Mutations in a minibinder against a Campylobacter concisus Sel1 repeat family protein

The target was a Sel1 repeat family protein from Campylobacter concisus, possibly a single domain of it.

Target sequence: MALANFIQEELGDEVQSFAINNTLCNKKYAPGCYNVGWMIERTGGDIGEMMEYYERSCKLGYVGGCARAAWLYEGNFNENRYEQVKKDAKKAKQMRKKACELGDKQSC

Starting minibinder: SDSELLQRLMEFFINATPEQLEEFQDLFEGATPEQRQEVFDYVRENPDATLDDVIDFMIEVLN

The two are predicted to dock like this:
């Protein structure tokens, strides 16, 4: 297998994965929303959209989305790419409360 | 770059109707690696293309 073909297959797989997870998120599957948020994050996409997906995941009951959104709103990052996330203690507290209700003891 | 292409496709999907997303998924799933590359080249070469333009192009490539 040529390296170029391997790279093309990985890109095609990522496109398919994103489309599938976005469809699952639109159908209210909370981990799907989290996965979309994570894909936006790791590819360096729009921070506002990333946050929307993590929050949606949280509201739909996925603890991972709650914890990630809370961490970002708390400003606990050292990476410059997250500087566009405005620190928001109120939203962070709401996300931590939801995470606690979902079983994340660290958020209590 | 591949990262920039993926970001643009993600923006298409985030803003897509359920019908557009389903049609893209069906067409893309059925495409060969070579046909998928033609789609990627189209998207790179046409910065003003909409998701509907991409879907129309995919229909042409698969026929």

All structures were computed, and every verdict on binding came from a prediction rather than a measurement.

Mutant 1, Gln25 to Ile with Asn63 to Ala, ranked lower than the starting design, which remained the baseline. Binder Gln25 had lain against target Ala19 and hydrogen-bonded to Thr23, whereas Asn63 had no consistent contact. The mutant could not be placed reliably, perhaps because isoleucine cannot form that side-chain bond.

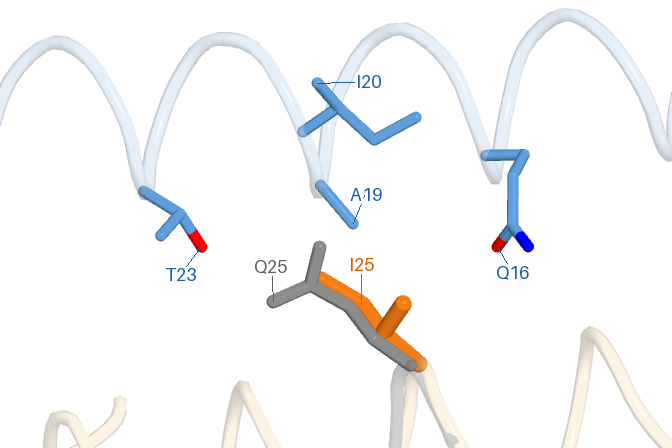
Gln25 to Ile, overlaid on the baseline pose near target Ala19 and Thr23, with the old side chain gray, the new one orange and target residues blue. Throughout, dashed lines are the polar contacts of just the one model drawn; the discussion ignores those that don't recur across predictions.

Mutant 2 combined Phe13 to Leu, Ile14 to Glu, Leu21 to Ile and Arg36 to Phe, and was a much poorer predicted binder. Binder Phe13 had covered target Val15, Phe18 and Ala19, and Ile14 had met Phe18, Glu49 and Tyr53. No dependable pose emerged. A carboxylate beside Glu49 was a plausible liability, though not separable from the other mutations.

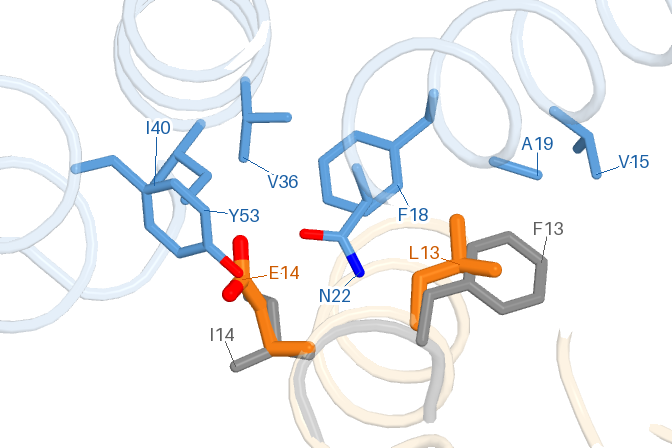
Phe13 to Leu and Ile14 to Glu, overlaid on the baseline pose near target Phe18, Ala19 and Tyr53.

In mutant 3, Glu29 to Asp was predicted to be neutral and was not kept. The shorter side chain in binder helix 2 hydrogen-bonded to target Gln16, which glutamate had only grazed. Binder Gln37 lost its hydrogen bond to target Gln8, possibly offsetting the gain.

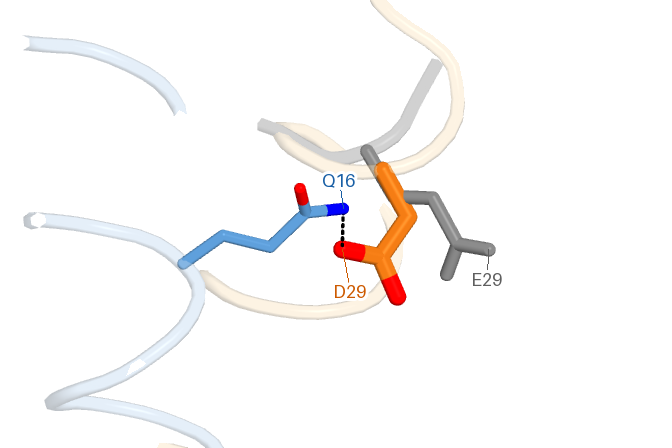
Glu29 to Asp beside target Gln16.

Mutant 4, Glu11 to Lys, was expected to be a much stronger binder and became the baseline. Glu11, in binder helix 1, had held a negative charge close to target Glu49. Lysine lay against that glutamate and formed a salt bridge, so the gain probably came from turning repulsion into attraction.

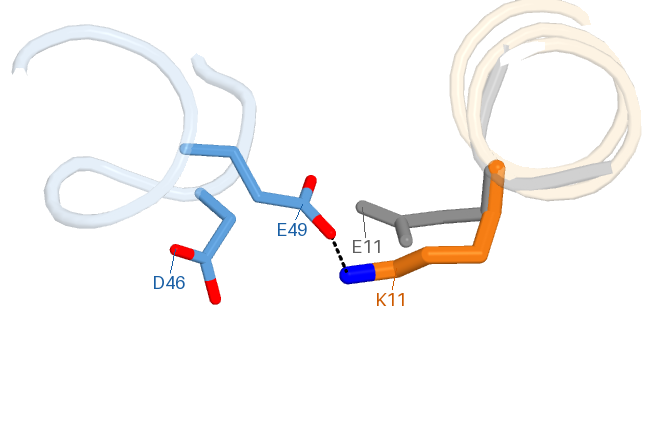
Glu11 to Lys with target Asp46 and Glu49.

Mutant 5, Phe13 to Leu with Pro18 to Leu, ranked higher, and both mutations were carried forward. Binder Leu13 gave up target Val15 but retained Phe18, Ala19 and a backbone hydrogen bond to Asn22. Leu18 reached target Lys27, where proline had made no lasting contact, and binder Glu22 gained a salt bridge to that lysine. Binder Leu21 lost target Ala19 and Thr23. The new grip on Lys27 may have outweighed the losses.

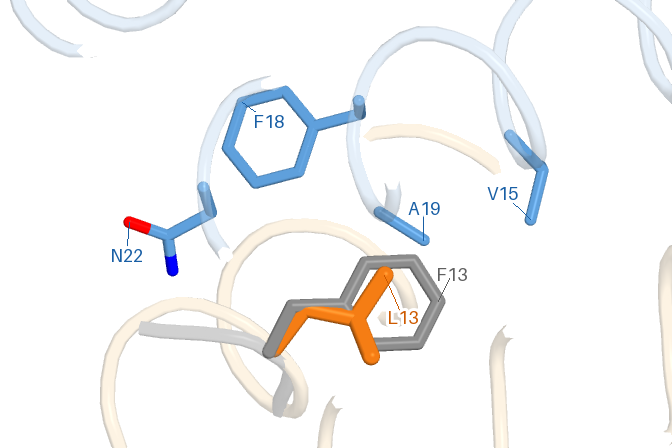
Phe13 to Leu with target Val15, Phe18, Ala19 and Asn22.

In mutant 6, Leu6 to Glu, Leu13 to Tyr, Phe24 to Trp and Gln37 to Glu were together predicted to be strongly damaging, and the baseline stood. The original residues had all touched the target, with Leu6 resting on target Leu11 and Glu14. The new pose was uncertain. Glu6 could have spoiled a nonpolar contact while bringing like charges together.

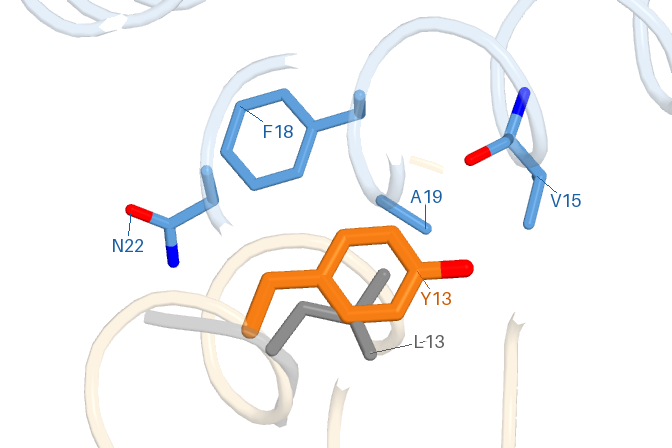
Leu13 to Tyr, overlaid on the baseline pose near target Phe18, Ala19 and Asn22.

Mutant 7, Ile14 to Met with Phe24 to Leu, ranked far lower. Binder Ile14 had nestled among target Phe18, Ile40, Glu49 and Tyr53, and Phe24 against Val15 and Ala19. The binder now docked differently, with Met14 at target Ile20 and Thr23 and Leu24 just brushing Leu3. Both replacements were hydrophobic, suggesting that shape also mattered at one or both sites.

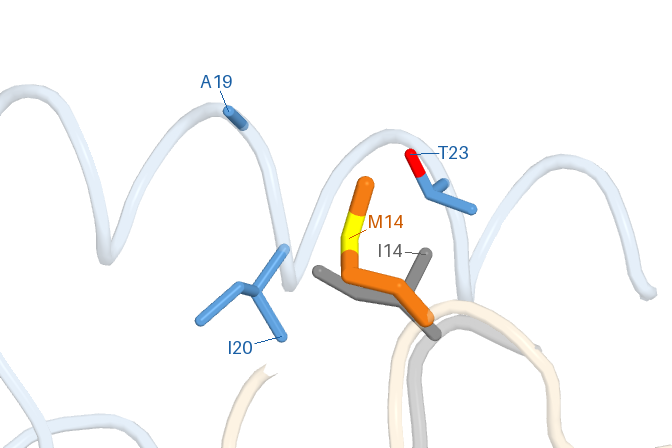
Ile14 to Met near target Ala19, Ile20 and Thr23, with the baseline binder overlaid on the new pose.

Mutant 8, Gln7 to Tyr with Ile14 to His, was expected to be a much weaker binder. Binder Tyr7 touched target Gly45 but lacked glutamine's hydrogen bond to the Thr43 backbone. The more polar His14 kept target Glu49 and hydrogen-bonded to Tyr53, yet lost Phe18 and Ile40. These losses apparently outweighed the new bond and an added salt bridge from binder Lys11 to target Asp46.

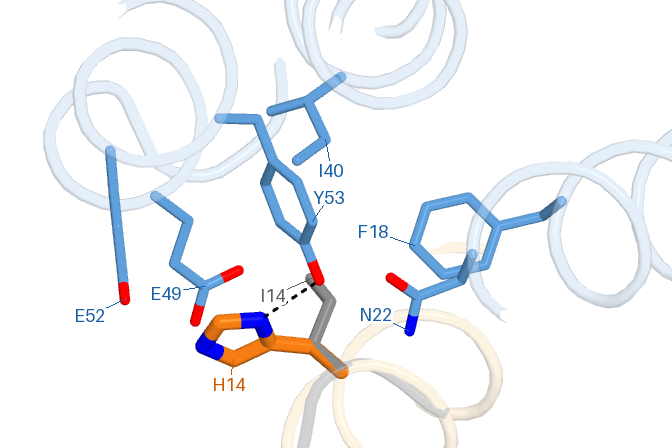
Ile14 to His with target Phe18, Ile40, Glu49 and Tyr53.

In mutant 9, Glu22 to Lys was predicted to be highly deleterious. Binder Glu22 had paired with target Lys27, and no trustworthy pose was found after the charge reversal. Replacing the salt bridge with two neighboring positive charges was the likely cause.

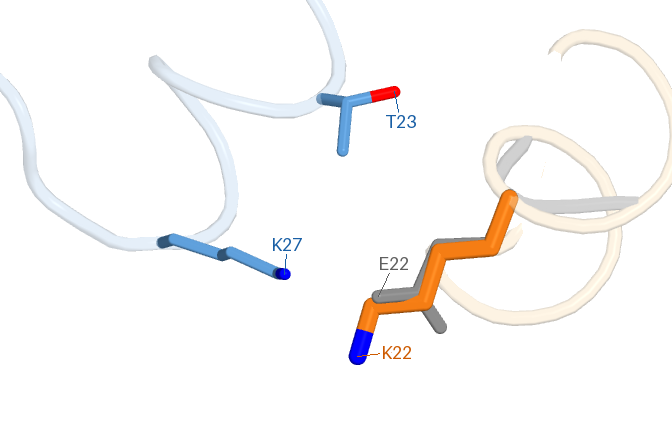
Glu22 to Lys, overlaid on the baseline pose near target Thr23 and Lys27.

Mutant 10, Leu9 to Lys, was a far poorer predicted binder. Binder Leu9 had only skimmed target Val15, so that contact hardly explained why the mutant lacked a reliable pose. A charge may have been unwelcome beside this nonpolar surface, or may have disturbed the binder's own packing.

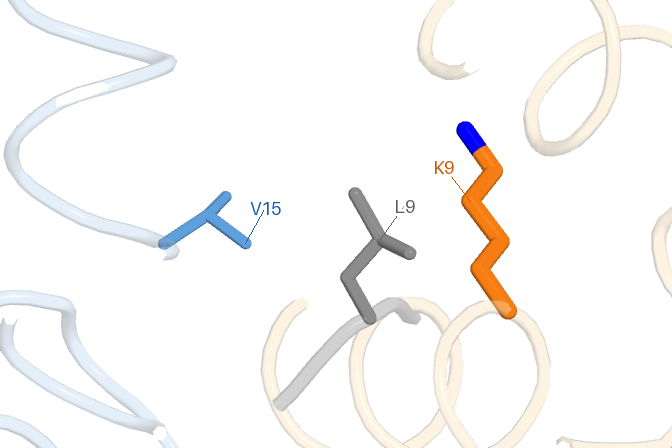
Leu9 to Lys, overlaid on the baseline pose near target Val15.

Mutant 11, Ile14 to Ala with Phe40 to Glu, ranked far below the baseline. Its placement was uncertain. Alanine was presumably too short to fill the site around target Phe18 and Ile40, while glutamate put a charge in binder helix 3, where Phe40 had covered target Leu11 and Gly12. Either could have been responsible.

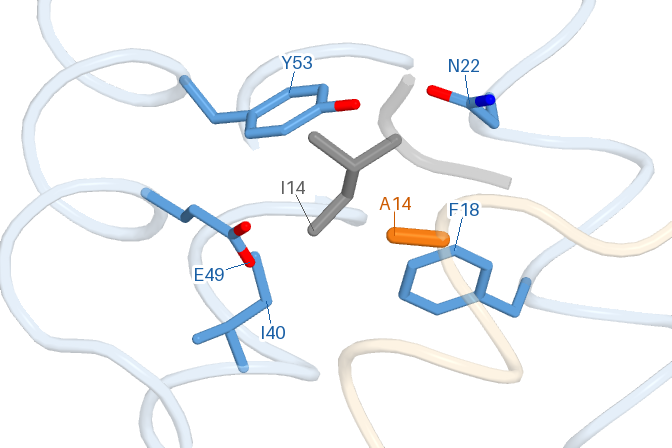
Ile14 to Ala with target Phe18, Ile40, Glu49 and Tyr53.

In mutant 12, Leu13 to Ala and Ile14 to Ala were jointly predicted to be severely damaging. Both binder residues had contacted target Phe18, and the mutant yielded no credible pose. Trimming them probably removed much of the nonpolar surface that seated helix 1.

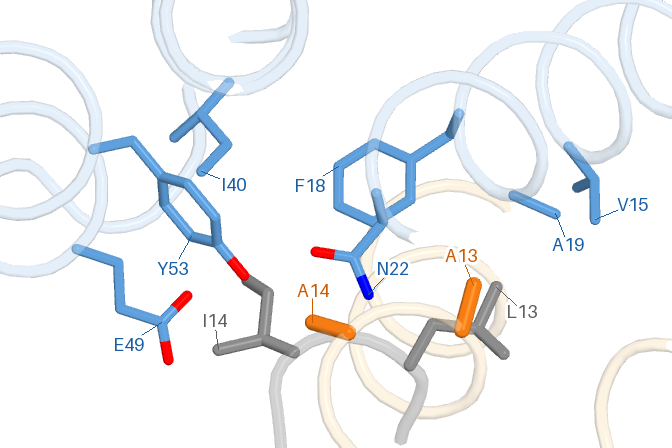
Leu13 to Ala and Ile14 to Ala with target Phe18, Ala19, Ile40 and Tyr53.

Mutant 13, Leu13 to Ala with Leu21 to Phe, was expected to be a far weaker binder. Binder Leu13 had rested on target Phe18 and Ala19, and Leu21 on Asn22. With the pose unresolved, lost packing at position 13 could not be distinguished from possible crowding at 21.

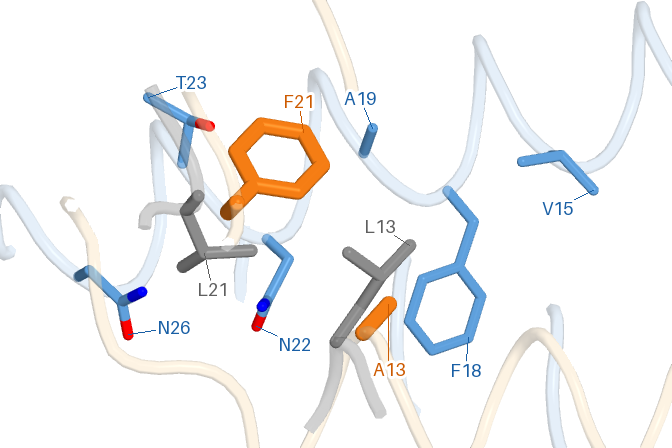
Leu13 to Ala and Leu21 to Phe with target Phe18, Ala19 and Asn22.

In mutant 14, Leu9 to Met and Phe24 to Trp were predicted to be tolerated, ranking about level with the baseline, and were not adopted. Binder Met9 engaged target Val15 more fully. Trp24 kept Val15 and traded Ala19 for a hydrogen bond to Gln16. Both sites evidently had room for other large, mostly nonpolar residues, making Trp24 alone an unlikely explanation for mutant 6.

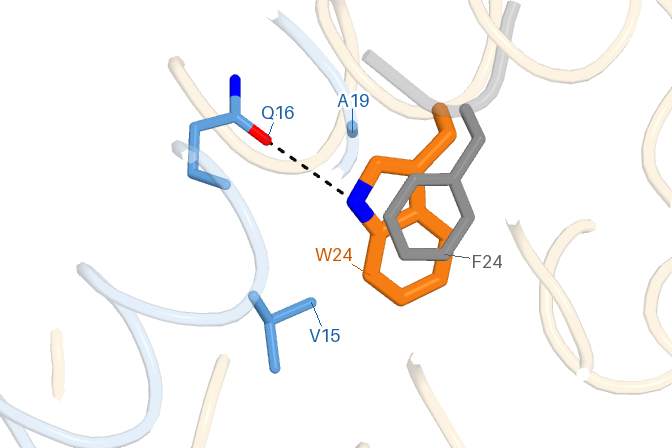
Phe24 to Trp with target Val15, Gln16 and Ala19.

Mutant 15, Ile14 to Glu with Leu21 to Ile, ranked much lower. The binder shifted to another pose, in which Glu14 made a backbone hydrogen bond with target Lys27, and Ile21 left target Asn22 for Leu24, Lys27 and Tyr29. As in mutant 2, glutamate seemed ill suited to the largely hydrophobic site beside target Glu49, although Ile21 was present both times.

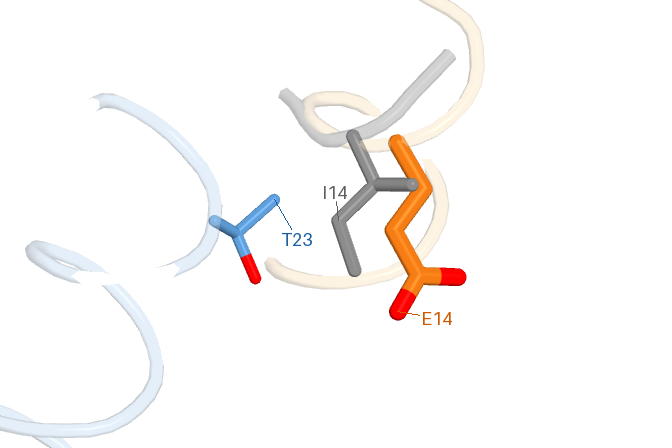
Ile14 to Glu near target Thr23, with the baseline binder overlaid on the new pose.

Mutant 16 combined Asp2 to Asn, Ser3 to Gly, Leu9 to Phe and Leu21 to Gly, was a better predicted binder and became the baseline. Binder Asn2 stayed on target Leu11, position 3 still lacked a regular contact, and Gly21 left Asn22 and scarcely reached Thr23. Phe9 settled against target Val15, as did binder Leu6, while binder Arg36 gained a hydrogen bond to target Gln16. Better coverage of Val15 may have helped, but Met9 had also contacted it without a net gain, and no mutation here was isolated.

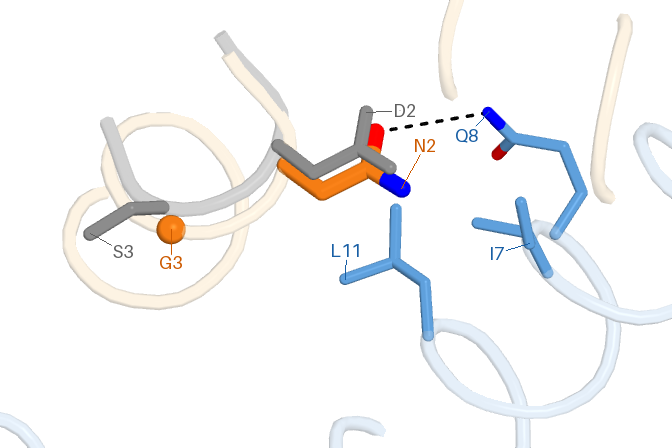
Asp2 to Asn and Ser3 to Gly near target Ile7, Gln8 and Leu11.

Mutant 16 was the best design overall, ranking far above the start with a confidently modelled interface. It carried Asn2, Gly3, Phe9, Lys11, Leu13, Leu18 and Gly21.

Final sequence: SNGELLQRFMKFLINATLEQGEEFQDLFEGATPEQRQEVFDYVRENPDATLDDVIDFMIEVLN

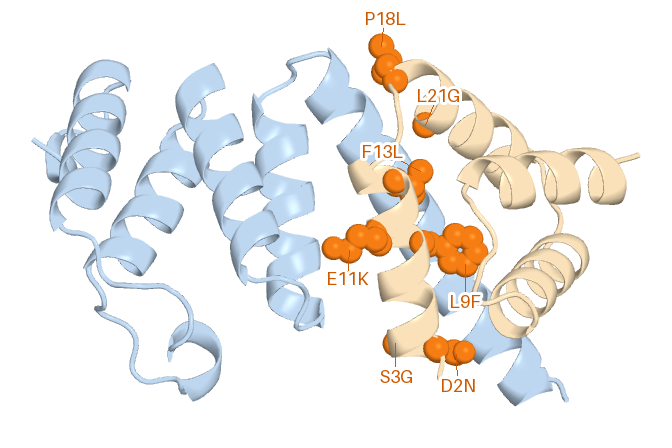
The final complex, with the target pale blue, the binder pale orange and side chains that differ from the start as orange spheres.

The predictions favored nonpolar coverage of target Leu11, Val15, Phe18, Ala19 and Ile40, supplied by binder Leu6, Phe9, Met10, Leu13, Ile14, Phe24, Phe28 and Phe40. Position 9 accepted leucine, methionine or phenylalanine, position 13 leucine or phenylalanine, and position 24 a large aromatic. Every mutant lacking Ile14 ranked far lower, although each carried other mutations. Position 21 needed no side chain in the final design.

Around this patch, the predictions most clearly favored complementary charges: a positive residue at binder position 11 facing target Glu49 and a negative one at 22 facing Lys27, which Leu18 also contacted. They also appeared to favor keeping the hydrogen bonds from binder Gln7 to the target Thr43 backbone and from Gln25 to Thr23. They argued against like-charge pairs, lysine at position 9 and, from combined mutations only, acidic residues at 6, 14 or 40 and alanine at 13 or 14.